# Nanobody mutations against the PINc nucleotide binding protein

The target is the nucleotide binding protein PINc from Cyanobacteriota.

Target sequence: MRVVIDVNVWVSGLLWGGLPGQILSLARNKRITSYISAELLLELKTTLQRDKFRQRLQERNYSVDSLLAIVQAISEIVQISEIAIPALRDPADAKIMATAITAHAECLITGDQDLLILQEFQGFSILTPTQMLDNYFPS

Starting nanobody, numbered sequentially along the chain: QVQLVESGGGLVQPGRSLRLSCAASGYRGGFFIMAWYRQAPGKQRELVASIPLDLLATYADSVKGRFTISRDNGKNTVYLQMNSLKPEDTAVYYCNVDDDGYWGQGTQVTVSS

Backbone model:
Amino acid sequence: MRVVIDVNVWVSGLLWGGLPGQILSLARNKRITSYISAELLLELKTTLQRDKFRQRLQERNYSVDSLLAIVQAISEIVQISEIAIPALRDPADAKIMATAITAHAECLITGDQDLLILQEFQGFSILTPTQMLDNYFPS
Amino acid sequence: QVQLVESGGGLVQPGRSLRLSCAASGYRGGFFIMAWYRQAPGKQRELVASIPLDLLATYADSVKGRFTISRDNGKNTVYLQMNSLKPEDTAVYYCNVDDDGYWGQGTQVTVSS
Repeated sequence: MRVVIDVNVWVSGLLWGGLPGQILSLARNKRITSYISAELLLELKTTLQRDKFRQRLQERNYSVDSLLAIVQAISEIVQISEIAIPALRDPADAKIMATAITAHAECLITGDQDLLILQEFQGFSILTPTQMLDNYFPS
Repeated sequence: QVQLVESGGGLVQPGRSLRLSCAASGYRGGFFIMAWYRQAPGKQRELVASIPLDLLATYADSVKGRFTISRDNGKNTVYLQMNSLKPEDTAVYYCNVDDDGYWGQGTQVTVSS
């Protein structure tokens, strides 16, 4: 199963685990294939460097670079080009949509309501972590 | 209904070794973060070691070089190999997975001559 994981889902899984963390574990165990672009990886780095995550990083004795190394170890890198997606309310979301299109993803995993309202796009579903797990990995 | 079962604690002399195990269950996709904590009498619980996905082990400074964390993702089991034990390592050791909300009952480690 080919997926793209939104930056905020990566952050939640890396720092706290939970349902996002279970998706990351599926990728490590090769039950799904996670695709990430260099652009999303840079956004993830910048996000993890924000002051609001500093205490959590210290509590776990993590560095941002070590977490990024985990992401790269469990993901496939894709190169994207700039694309226009008129249906997007926020043009900043074009990077993740371009990544999902380029990767031939089956699912984009996000908590972003601006993406979720689309429900699907160009042959991939847009789902929350809970919806993805319920649909494809029921307990 | 995440369940965590620790084992392997006991009474040992200084300089000896113990191996702790923790089996986790009640998951759909497995656990990303598995960790060991300890709590000595009269002290707050402290992180000893953590290991996300068997890819990156981190340790408290007090145990570096003596303790080794490892995990078997196929069994959702985390281990703590504790070498060169000191009286200061005496504590209840707790297994933890993912968010801080899932804890085992703990296993006692006592290092005494």

All structures here are computer models, and every effect on binding is predicted by scoring them, not measured.

## CDR1 and the target's Q22 helix

The first mutant is G29F/S50Q/D54A, and computed binding goes up. In CDR1, G29 offers only backbone hydrogen bonds, whereas F29 lays a ring against target Q22, L26, L133 and F137, a largely hydrophobic patch. In CDR2, Q50 reaches farther than serine, hydrogen bonding to the backbone of target R60 and N61. A54 gives up a salt bridge to target R28. The individual contributions are not separated here, and all three mutations enter the template, the design on which later mutants are built.

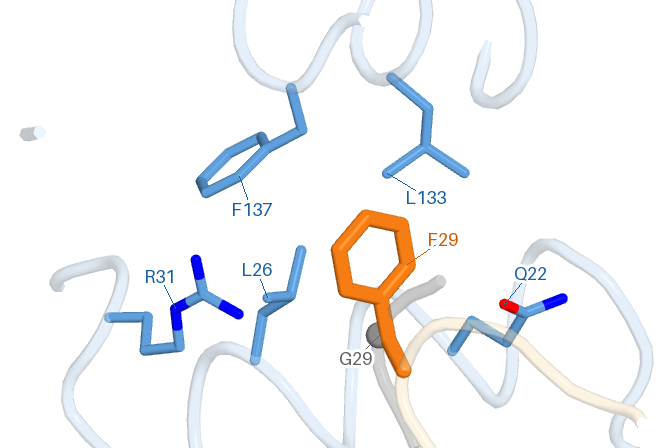
G29F beside target Q22, L26, L133 and F137, with the old side chain gray, the new one orange and target residues blue. Each close-up shows one of several predicted models, with close polar atoms joined by dashes; the description keeps to bonds found in a majority of the models.

With R28V/F31D, both in CDR1, computed binding drops sharply. In the template, binder R28 hydrogen bonds to the backbone of target F137 and P138, which valine's side chain cannot do, and F31 bonds through its backbone to target S25 and R28. The mutant cannot be placed reliably on the target, so its contacts are unknown. The template is unchanged.

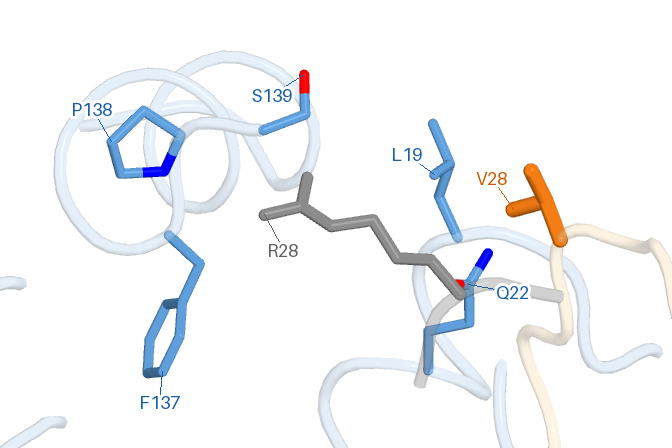
R28V laid onto the earlier design's pose, near target Q22, F137, P138 and S139.

The reversion F29→G is far inferior by the score. Glycine makes a backbone hydrogen bond to target S25 but leaves L26, L133 and F137 without the ring's cover. Because this mutation stands alone, it supports the value of a side chain at 29, probably for burying that hydrophobic surface. F29 stays.

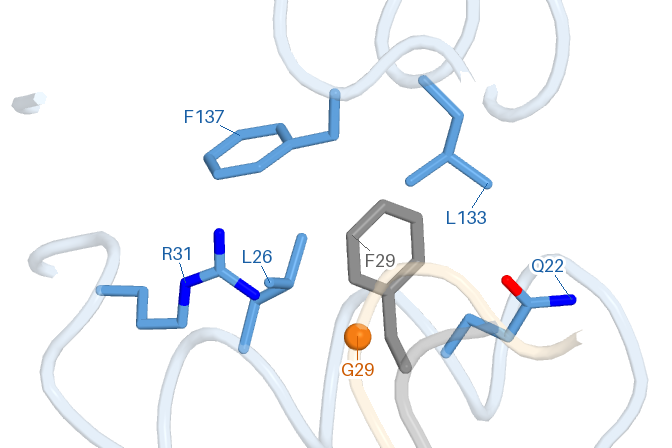
F29→G with target Q22, L26, L133 and F137.

## CDR2 and the surface around target I70

P52→L raises computed binding. Proline contacts target I70, and the longer leucine spans both I70 and Y62. The nanobody also settles differently: binder I33 meets target W16 and framework Y37 hydrogen bonds to target R60, while CDR1 loses backbone bonds to Q22. The gain may come from fuller hydrophobic contact, the new position, or both. L52 is carried forward.

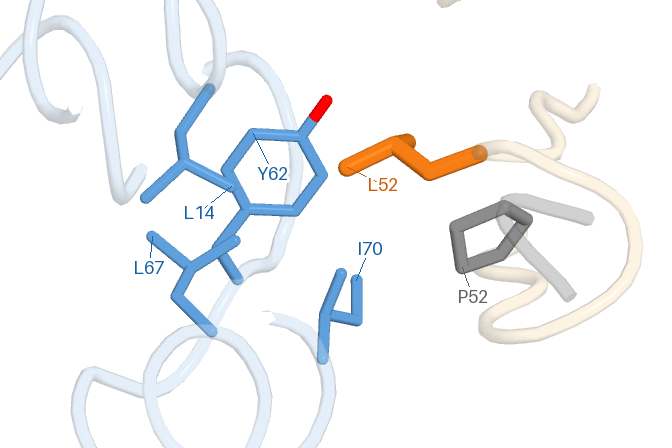
P52→L among target L14, Y62, L67 and I70.

For Y27D/L56V, computed binding goes down steeply. In CDR1, aspartate only grazes target Q22, where tyrosine rests against it. In CDR2, the shorter V56 keeps target S66 and I70 but no longer reaches Y62. Binder R28 also loses its bond to the target F137 backbone. Either mutation could be responsible, and neither is kept.

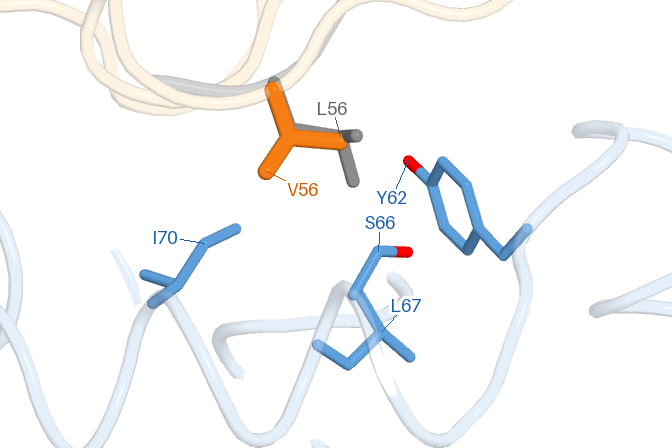
L56→V next to target Y62, S66, L67 and I70.

The single mutant L55→E is inferior by the score. Leucine lies against target R28 and I70; glutamate forms a salt bridge with that arginine and loses I70. An exposed ion pair may not repay the cost of putting a charge beside a hydrophobic surface. The template keeps L55.

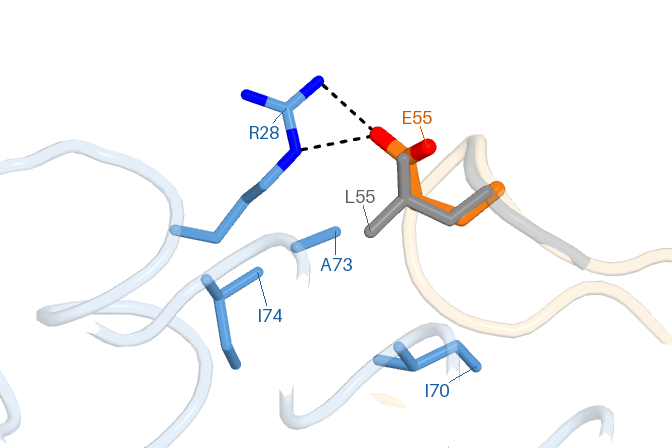
L55→E near target R28, I70, A73 and I74.

## CDR3, CDR2 and the region around target R60

Computed binding goes up with D99→Y in CDR3. The aspartate forms salt bridges with target R56 and R60. Tyrosine instead lies along target L14, L15, W16, G17 and R60, and hydrogen bonds to Y62 and the L14 backbone. Despite its arginines, this site appears to prefer a ring that covers nonpolar surface and ends in a polar group. Y99 joins the template.

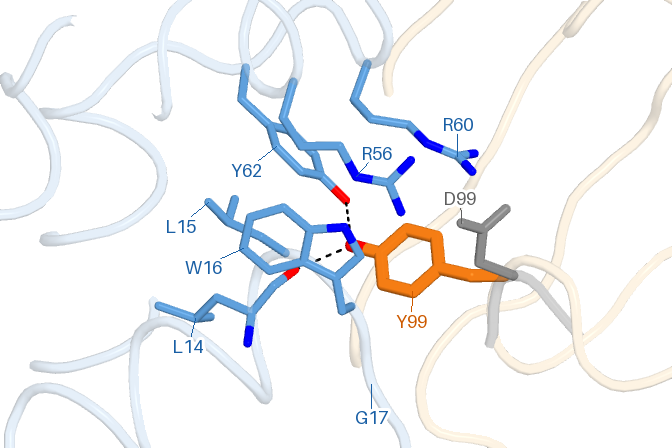
D99→Y with target L14, L15, W16, G17, R56, R60 and Y62.

L55V/Y59S, both in CDR2, lowers computed binding. V55 contacts target R28 and I70 just as leucine does. S59, however, loses the backbone hydrogen bond that Y59 makes with target N61, and binder Q50 loses its bond to target Y62. This hints that Y59 helps position the loop, though a cost from valine cannot be excluded. Both are dropped.

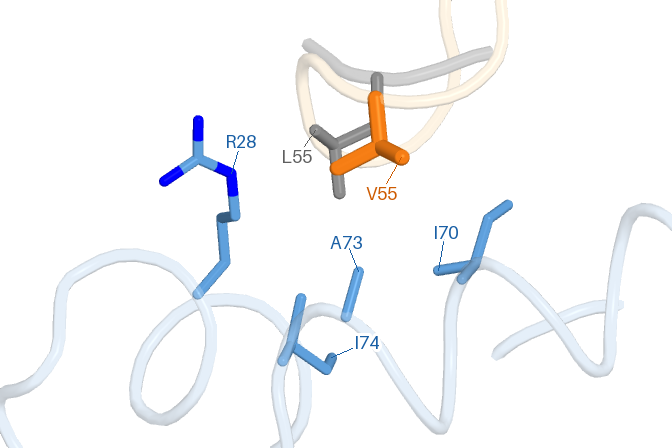
L55→V beside target R28, I70, A73 and I74.

Next, R28T/L55V/Y99F proves far inferior by the score. Threonine is too short to replace binder R28 at the target's C-terminal end and only brushes target R31. V55 again keeps leucine's partners. F99 retains most of the ring contacts but, lacking a hydroxyl, loses the hydrogen bonds to target L14 and Y62. Polar anchors vanish at both 28 and 99, so neither can be blamed alone. The template stands.

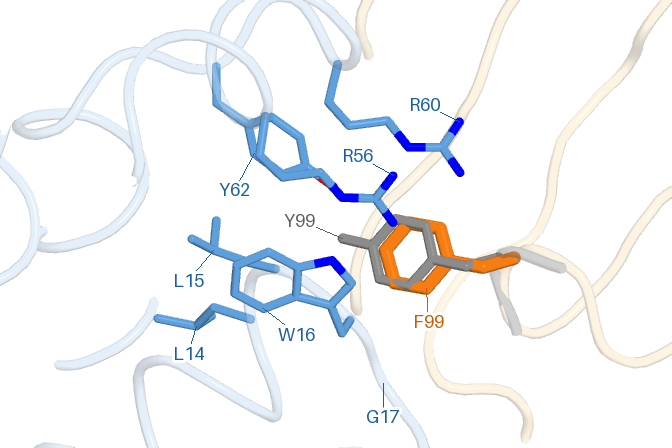
Y99→F with target L14, L15, W16, G17, R60 and Y62.

## The loops across the target's helical face

Y27S/F29L, in CDR1, is superior by the score. S27 gives up tyrosine's contact and hydrogen bond with target Q22. L29 still meets target Q22 and L26 but loses F137 and a backbone bond to target N29. Framework N73 newly touches target R28. These mostly reduced contacts do not explain the gain, though they suggest that neither position requires a ring. Both mutations go into the template.

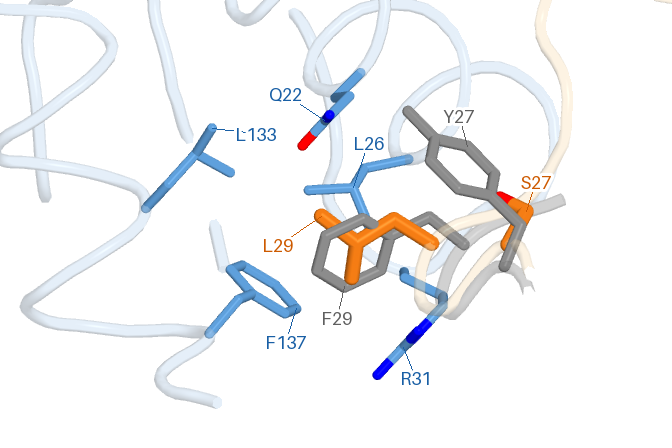
F29→L and Y27→S, with target Q22, L26, L133 and F137.

L55→P sends computed binding far down. Proline makes no lasting contact where leucine meets target R28 and I70. Binder Q50 loses its hydrogen bond to target R60, and F32 moves from target G17 and G21 toward L14, L24 and S25. Proline restricts the backbone and lacks an amide hydrogen, so a distorted CDR2 may matter more than the missing leucine. It is not retained.

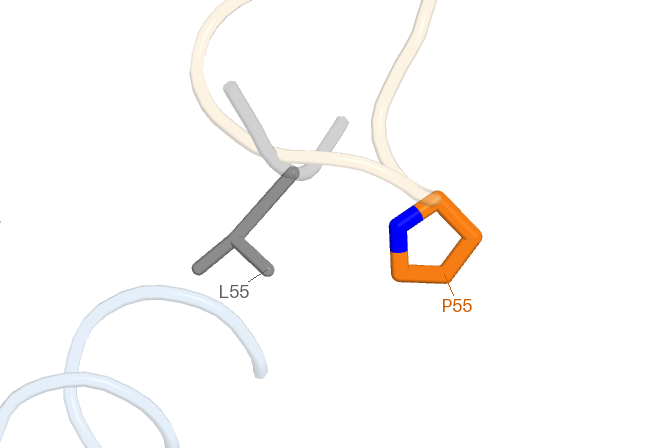
L55→P with the old binder laid onto the new pose, where no target residue is close enough to be drawn.

The mutant L29F/F32W/A57T is much inferior by the score. F29 reaches target L133 and F137 again, while W32 meets the same target glycines as F32, G17 and G21. Position 57 in CDR2 stays clear of the target as either alanine or threonine. Binder Q50 loses its bond to target Y62, and N73 leaves target R28, but the contacts do not readily account for so large a fall. The template remains as it is.

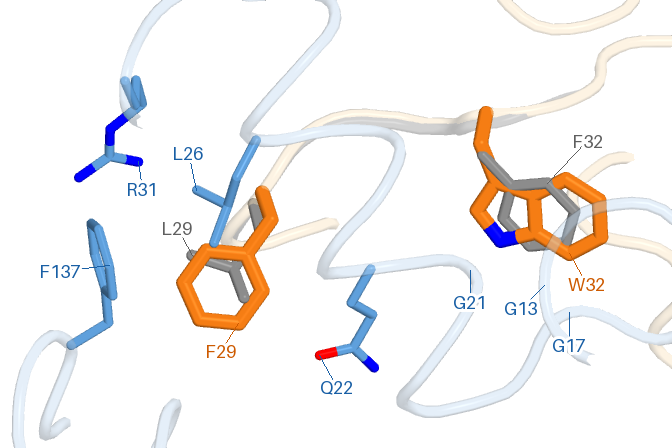
L29→F and F32→W near target G17, G21, Q22, L26 and F137.

Under R28N/G30E/T58Q, computed binding also falls a long way. Asparagine at binder 28 loses the bonds to the target F137 and P138 backbone. E30 adds hydrogen bonds to target S25 and N29, and Q58 in CDR2 trades threonine's bond to the target R60 backbone for one to N61. Loss of the arginine is a plausible cause, as in earlier mutants, but is again not isolated. None is kept.

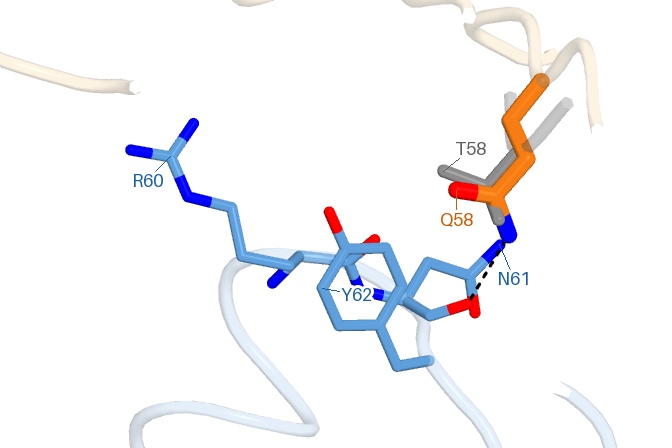
T58→Q alongside target R60, N61 and Y62.

S27Y/L52P/Y99D restores three starting residues, and computed binding goes down heavily. Y27 regains target Q22, and P52 touches target I70 in place of Y62. D99 holds none of tyrosine's contacts and does not recover its former salt bridges. The nanobody moves, breaking the bonds from its Y37 and Q50 to target R60. The result agrees with the earlier gains from L52 and Y99, and the template is preserved.

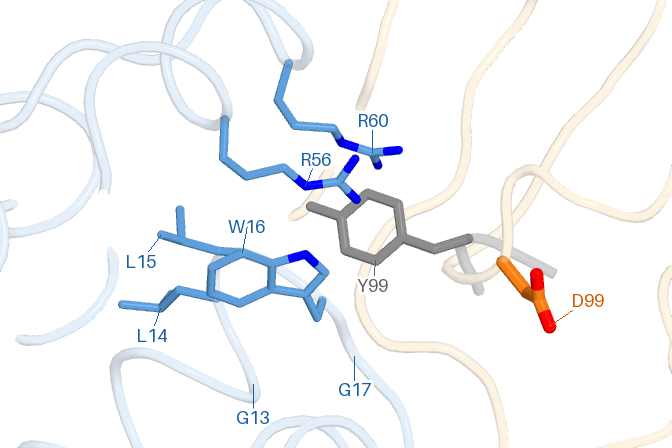
Y99→D with target L14, L15, W16, G17, R56 and R60.

R28F/F32N/L53D comes out far inferior by the score. It removes binder R28's hydrogen-bonding group, the F32 ring over target G17 and G21, and the CDR2 leucine against target L24 and R28. Polar replacements probably suit those nonpolar contacts poorly, but no dependable binding arrangement emerges to check this against. The mutant is set aside.

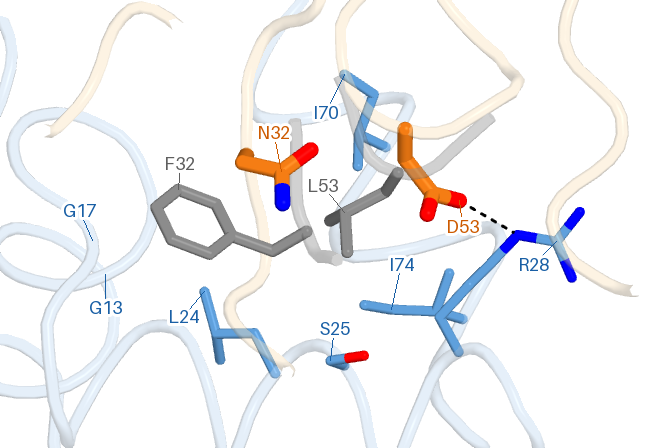
L53→D and F32→N near target G17, L24, S25, R28, I70 and I74.

With L29F/F32W/L55G, computed binding goes up. F29 covers target Q22, L26, L133 and F137. W32 now reaches target L24, I70 and I74 as well as G21, and its backbone bonds to S25. G55 makes no lasting contact, but neighbouring binder A54 moves onto target I70. The same CDR1 pair fares badly with A57T and L55 present. Removing the leucine may make room for tryptophan, or T57 may be the liability in that mutant; the comparison cannot decide. All three mutations are kept.

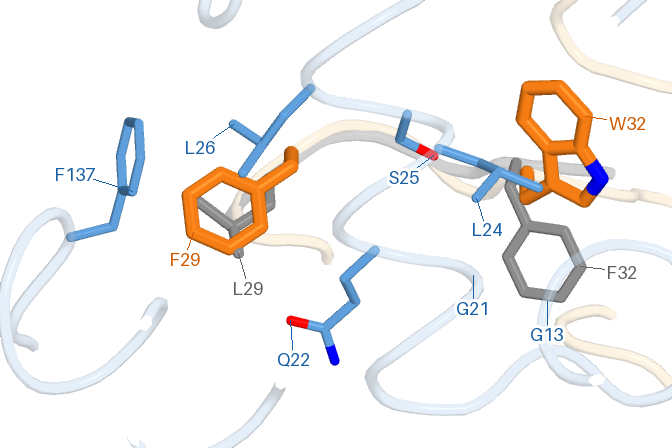
L29→F and F32→W with target G21, Q22, L24, S25, L26 and F137.

This mutant is the best overall, far superior to the start by the score, and its interface is predicted with confidence. It carries Y27S/G29F/F32W/S50Q/P52L/D54A/L55G/D99Y.

Final sequence: QVQLVESGGGLVQPGRSLRLSCAASGSRFGFWIMAWYRQAPGKQRELVAQILLAGLATYADSVKGRFTISRDNGKNTVYLQMNSLKPEDTAVYYCNVDYDGYWGQGTQVTVSS

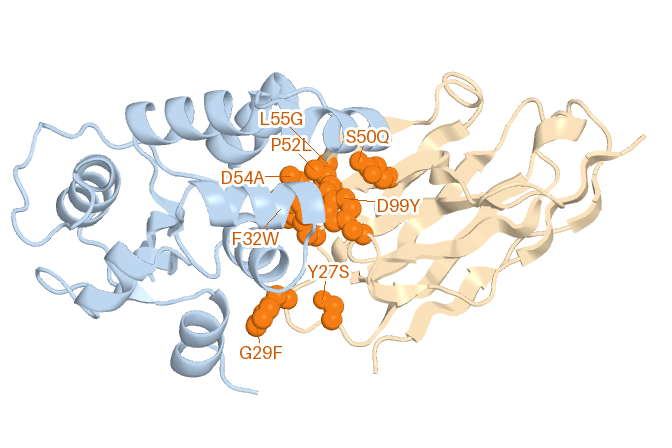
The whole final complex, with the target pale blue, the binder pale orange and side chains that differ from the start as orange spheres.

## What this target wants from a binder

In CDR1, the predictions favor a sizeable hydrophobic side chain at 29, phenylalanine or leucine, against target Q22 and L26. They favor an aromatic at 32, with tryptophan reaching target L24, I70 and I74 in the design that has G55. Arginine at binder 28 supplies hydrogen bonds to the target's C-terminal backbone. Every mutant replacing it scores far lower, although each carries other mutations too.

In CDR3, the favored residue at 99 is tyrosine, with its ring along target L14 to G17 and its hydroxyl available for hydrogen bonding. Around target R60, N61 and Y62, the best model uses neutral polar groups from binder Y37, Q50, T58 and the Y59 backbone. Leucines at 53 and 56 cover the adjoining helices. Leucine is also preferred over proline at 52, although it loses its Y62 contact in the final model.

The predictions disfavor glycine at 29, proline or glutamate at 55, and aspartate at 99. Acidic residues paired with the target's arginines are not enough: at both 55 and 99, a neutral side chain with nonpolar contacts gives better computed binding than the salt bridge.